# Shaping an antibody against Q0ATU2

A lysine sat between a glutamate and an aspartate on a helix of our target, UniProt Q0ATU2. Its side chain offered two kinds of chemistry: a positive tip and a long, greasy stem.

Here was the target: MLDKKARIRTSREYRNVFEKGKRLSGRFLIIYYVENALDNNRFGFITNKKIGMAVIRNRIKRQLRAIVREYQGQVKNKHDIVLVARAGIGKSSFEGMEKDYIAIMKKAGLFARNANKID

And here was the starting antibody Fv: VH: EVQLVESGGGLVQPGGSLRLSCAASGFTVSDNYMNWVRQAPGKGLEWVSIIYRRGSTDYASWAKGRFTISRDNSKNTLYLQMNSLRAEDTAVYYCAREYDSWEYYFDYWGQGTLVTVSS VL: AYDMTQSPSTLSASVGDRVTITCQASQSIDSWLAWYQQKPGKAPKLLIHKASSLESGVPSRFKGSGSGTEFTLTISSLQPDDFATYYCQQYDSYSGEAYTFGGGTKVEIK

All the structures and binding changes I will describe came from computation, and none from measurement. H: and L: mark the antibody's heavy and light chains, each numbered sequentially, and residues without a prefix belong to the target.

1. The first mutant, H:R53W + H:R54K, was predicted to be inconsequential. These replacements exchanged two CDR-H2 arginines for an aromatic ring and a different positive charge. Neither the starting antibody nor the mutant could be placed reliably on the target, leaving no contacts to interpret. The starting sequence remained the working design.

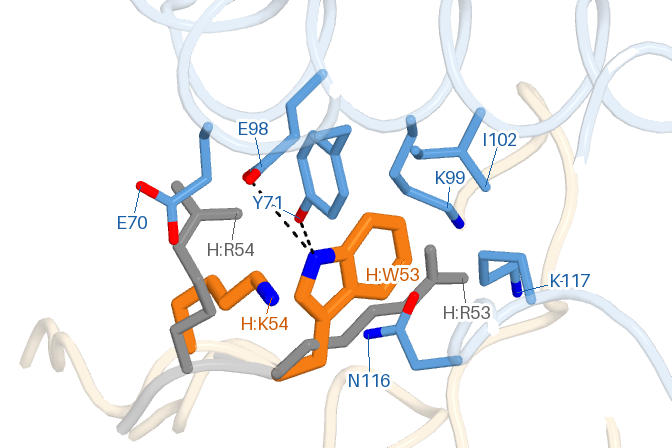
H:R53W + H:R54K near E70, E98 and K99, with the earlier binder overlaid on the new pose, old side chains gray, new ones orange and target residues blue. The close-ups each come from a single predicted structure, whose polar contacts are dashed; the text counts only contacts that most of the models share.

2. With H:D100G + H:S101G, the modelled grip was tighter than before. The antibody now had a credible pose, in which these CDR-H3 glycines just grazed the target, H:G100 at D119 and H:G101 at K99. Added flexibility, or removing a negative charge near D119, may have helped. Both replacements entered the working design.

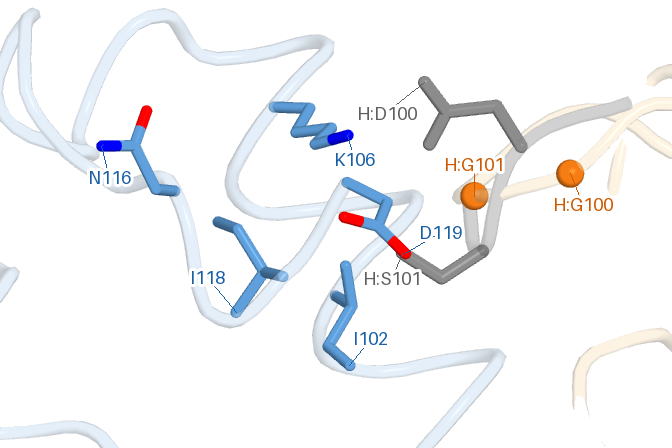
H:D100G + H:S101G beside I102, K106, I118 and D119.

3. Predicted binding by H:I50V + H:G101S resembled that of the working design. Position H:50, in CDR-H2, made no lasting contact with either side chain. The restored serine hydrogen-bonded to the I118 backbone, H:W102 settled against I118 and D119, and L:Y99 bonded to K99. These extra contacts brought no evident advantage, and neither replacement was kept.

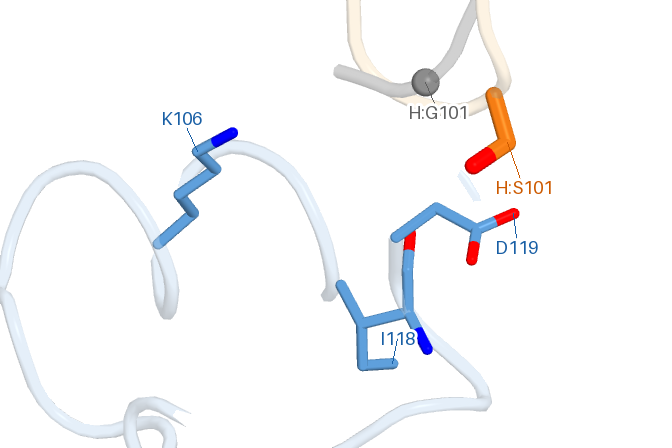
H:G101S with K106, I118 and D119.

4. For H:Y104D + L:A98E, the computed verdict was an impaired binder. H:Y104 in CDR-H3 had rested against K99, and L:A98 in CDR-L3 against R27; afterward, no dependable pose remained. Acids might seem natural partners for those basic residues, but the lost nonpolar packing possibly outweighed any attraction. Either replacement could have been responsible, and both were dropped.

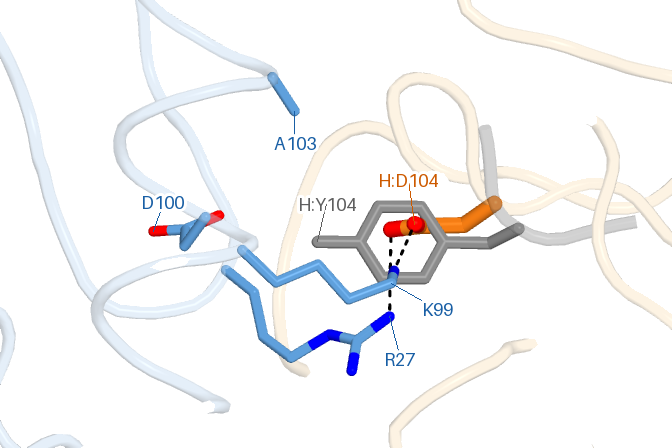
H:Y104D among R27, K99, D100 and A103.

5. The single replacement H:G101N came out as inconsequential in the prediction. Asparagine only brushed K99, as glycine had, so its amide apparently found no useful partner. The working design kept glycine.

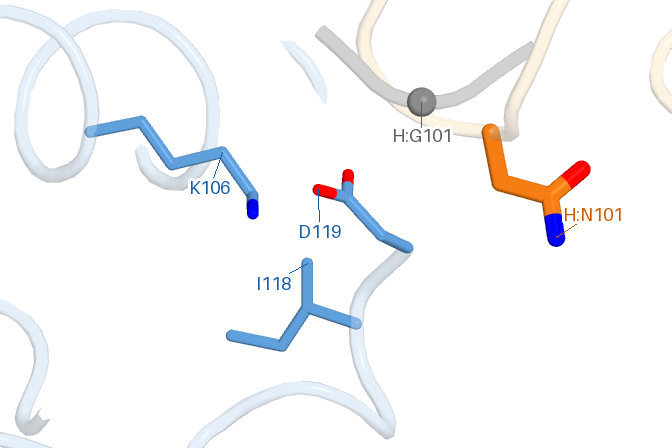
H:G101N near K106, I118 and D119.

6. The expected grip of H:G101S + L:Y94W was tighter than the working design's. This time the serine hydrogen-bonded to D119 through both backbone and side chain. In CDR-L3, tryptophan skimmed G26, R27 and R86, much as tyrosine had, though without reaching S25. The new bonds offered a plausible explanation, but the same serine had brought no gain in mutant 3, so the credit stayed with the pair. Both were carried forward.

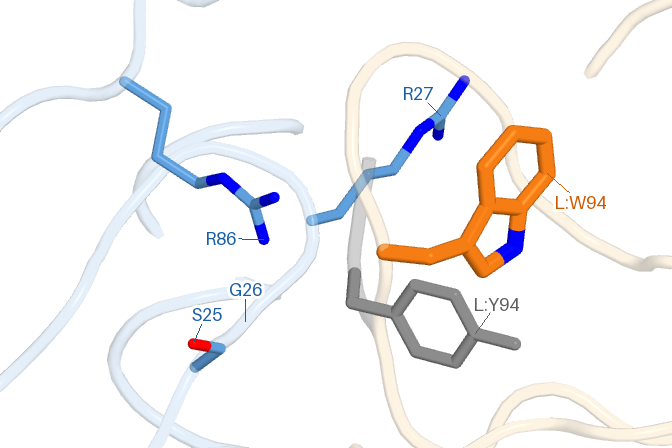
L:Y94W beside S25, G26, R27 and R86.

7. Modelled binding by H:Y33W + L:W94Y trailed that of the working design. Either ring at H:33, in CDR-H1, lay against K99, while L:Y94 gained a bond from its backbone to R86. H:W102 and H:Y104 also gained contacts, but H:S101 lost its backbone bond to D119. This mixed picture did not clearly explain the decline, and the mutant was set aside.

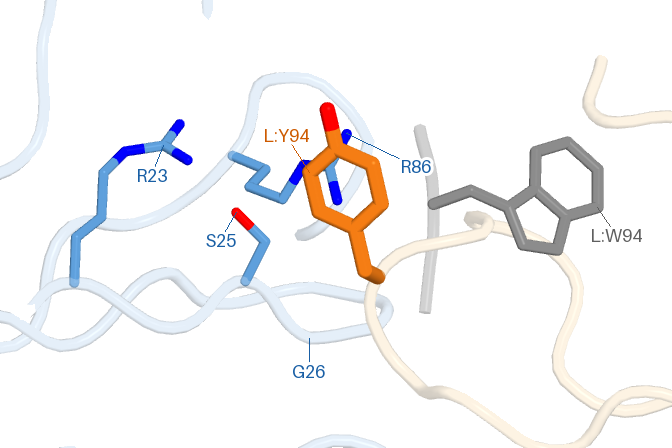
L:W94Y with R23, S25, G26 and R86.

8. Next came H:D58E + H:Y99G + L:Y91W, predicted to be a greatly improved binder. The pose moved. In CDR-H2, H:D58 had hydrogen-bonded to S93, whereas the longer glutamate formed a salt bridge with R27. In CDR-L3, L:Y91 had bonded through its backbone to K107, whereas tryptophan lay against G26 and R27. Position H:99, in CDR-H3, had no persistent contact before or after.

Elsewhere, H:Y104 came to rest on R27, L:S31 bonded to K107 and L:W32 to the S25 backbone, although H:S101 lost its backbone bond to D119. Surrounding R27 with rings and an opposite charge probably contributed to the gain. All three replacements joined the working design.

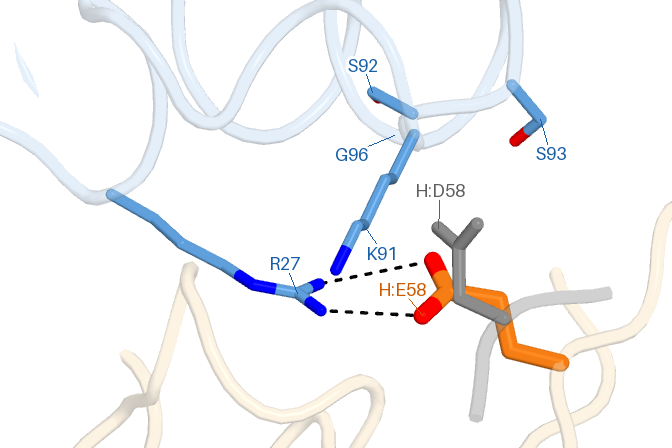
H:D58E near R27, K91, S92, S93 and G96.

9. On its own, L:W94Y was computed to be inconsequential. Tryptophan had leaned on A87 and bonded through its backbone to K91; tyrosine's backbone bonded to R86 instead. The heavy chain gained hydrogen bonds while L:D92 and L:S93 lost contacts with R27, perhaps an even trade. This cast suspicion on H:Y33W in mutant 7, though the pose had changed since then. Tryptophan stayed.

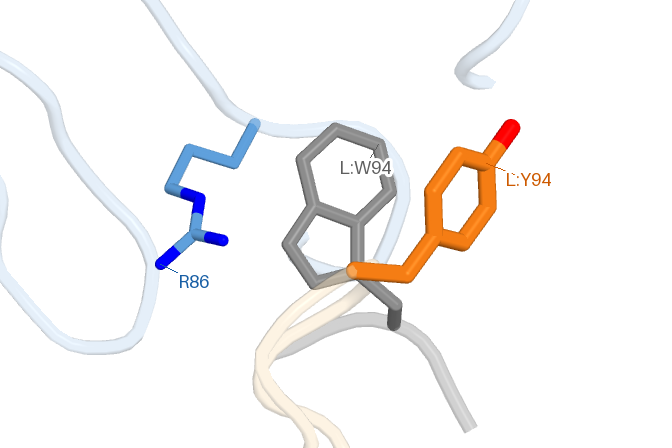
L:W94Y beside R86, with the earlier binder superimposed on the new pose.

10. With H:S61D + L:W94Y, the predicted grip was neither tighter nor looser. Framework position H:61 held no stable contact in either form, and L:Y94 only grazed A87 and G88. Giving up the tryptophan's packing again seemed to cost little. The working design stood unchanged.

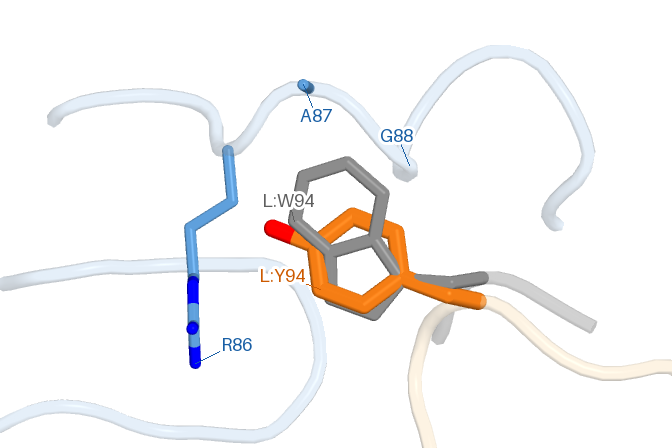
L:W94Y near R86, A87 and G88.

11. Computed binding by L:W91Q fell far behind that of the working design. Glutamine kept no regular contact where tryptophan had covered G26 and R27. The antibody shifted, gaining some contacts but losing the bonds from H:Y104 to D100, L:S31 to K107 and L:W32 to S25. Here a single replacement isolated the effect, suggesting that the broad ring helped seat the wider interface. L:W91 was retained.

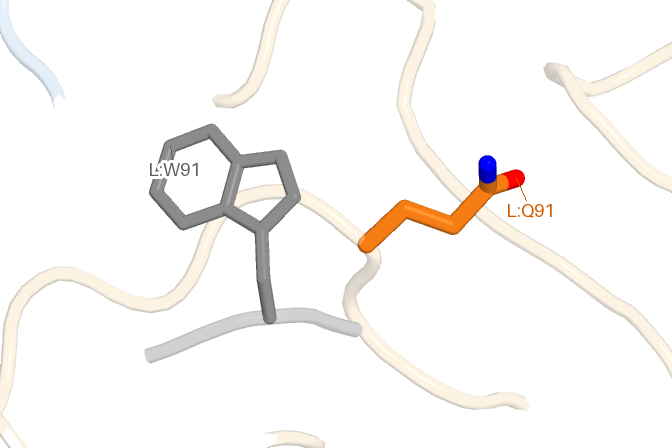
L:W91Q, with the earlier binder overlaid on the new pose and no target residue near enough to draw.

12. For H:W102T + H:E103W + L:S93E, the modelled verdict was an improved binder. In effect, the CDR-H3 tryptophan moved along by one position: H:T102 gave up packing against I102 and I118, while H:W103 covered K99 and I102, where glutamate had made no sustained contact.

In CDR-L3, L:S93 had lain against R27 and F28 and bonded to the R27 backbone. Glutamate instead formed a salt bridge with R86, nestled against R86 and G88, and bonded to the backbones of A87 and G88. L:W94 also reached G88. A carboxylate suits an arginine flanked by backbone amides, but its share of the gain was not isolated. All three replacements were kept.

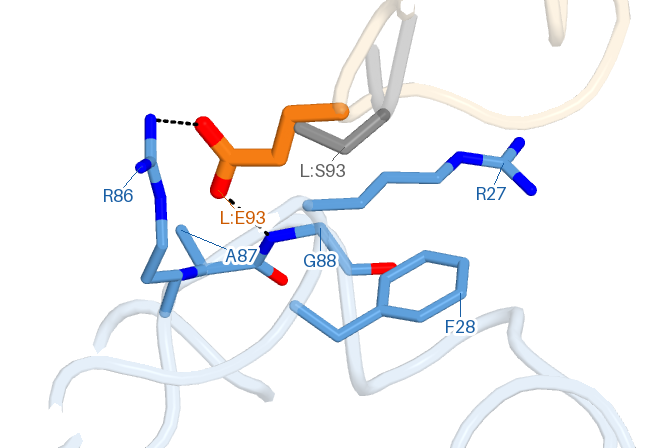
L:S93E among R27, F28, R86, A87 and G88.

13. The mutant H:R54F + H:E98D + L:W32Q was predicted to be severely detrimental. H:R54 in CDR-H2 had formed salt bridges with E70 and E98 and contacted E95. H:E98 in CDR-H3 had paired with K99. L:W32 in CDR-L1 had bonded to the S25 backbone and lain across A103, I104 and K107. With a charge removed, an acid shortened and a ring lost, the antibody could no longer be placed with confidence. Any of these might have mattered, and none was adopted.

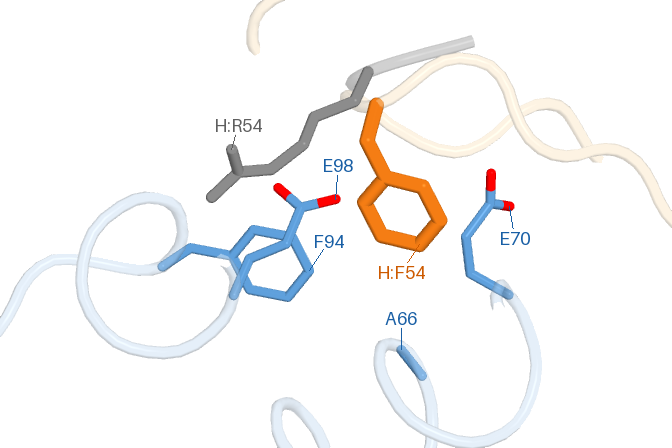
H:R54F near A66, E70, F94 and E98, with the earlier binder superimposed on the new pose.

14. The expected grip of H:W103Q + H:Y104I + L:D30T was looser than the working design's. H:Q103 traded packing against K99 and I102 for a bond to D119. H:I104 still met K99 and A103, but lost R27 and D100. In CDR-L1, L:T30 rested on S25 and G26, giving up aspartate's salt bridge with K107 and bond to S25. Other contacts came and went, including losses at R27 and R86. Reduced aromatic surface and the missing charge were plausible causes, and the mutant was discarded.

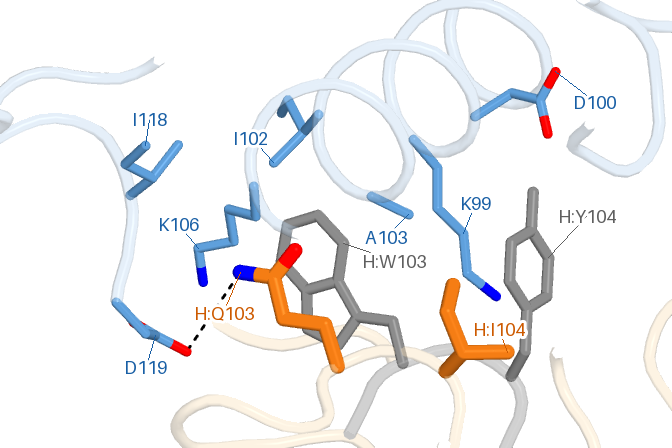
H:W103Q + H:Y104I with K99, D100, I102, A103 and D119.

The best design was therefore mutant 12, predicted to bind far better than the start. It carried H:D58E + H:Y99G + H:D100G + H:W102T + H:E103W + L:Y91W + L:S93E + L:Y94W, with H:101 back at its original serine.

Its sequence was: VH: EVQLVESGGGLVQPGGSLRLSCAASGFTVSDNYMNWVRQAPGKGLEWVSIIYRRGSTEYASWAKGRFTISRDNSKNTLYLQMNSLRAEDTAVYYCAREGGSTWYYFDYWGQGTLVTVSS VL: AYDMTQSPSTLSASVGDRVTITCQASQSIDSWLAWYQQKPGKAPKLLIHKASSLESGVPSRFKGSGSGTEFTLTISSLQPDDFATYYCQQWDEWSGEAYTFGGGTKVEIK

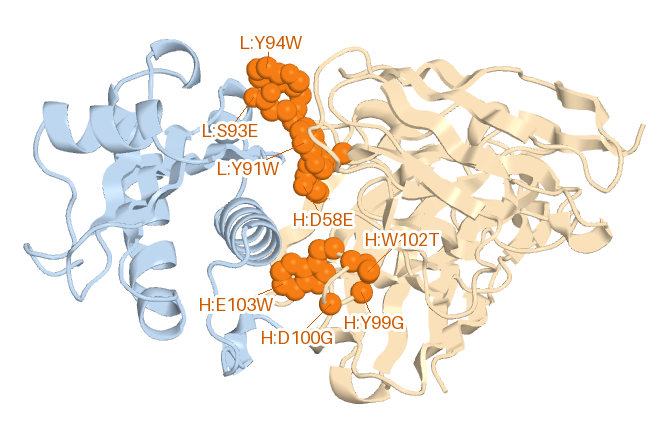
The whole final complex, with the target pale blue, the binder pale orange and side chains that differ from the start as orange spheres.

So what did this target want? The predictions favored meeting its basic residues with both rings and acids. Our opening lysine, K99, lay against H:Y33, H:Y52, H:W103 and H:Y104, while H:E98 answered its charge. R27 had H:E58, H:Y104 and L:W91, the tryptophan with the clearest individual support. R86 had L:E93 and that same tryptophan, and K107 had L:D30 and L:W32. The acidic patch of E70 and E98 took a positive partner, H:R54. Most of these preferences rested on contacts or grouped replacements rather than single tests.

The predictions tolerated tyrosine or tryptophan at L:94, and gave no automatic reward for extra hydrogen bonds. They disfavored mutants that disturbed the salt bridges or put smaller or more polar side chains in place of the central rings, above all at L:91.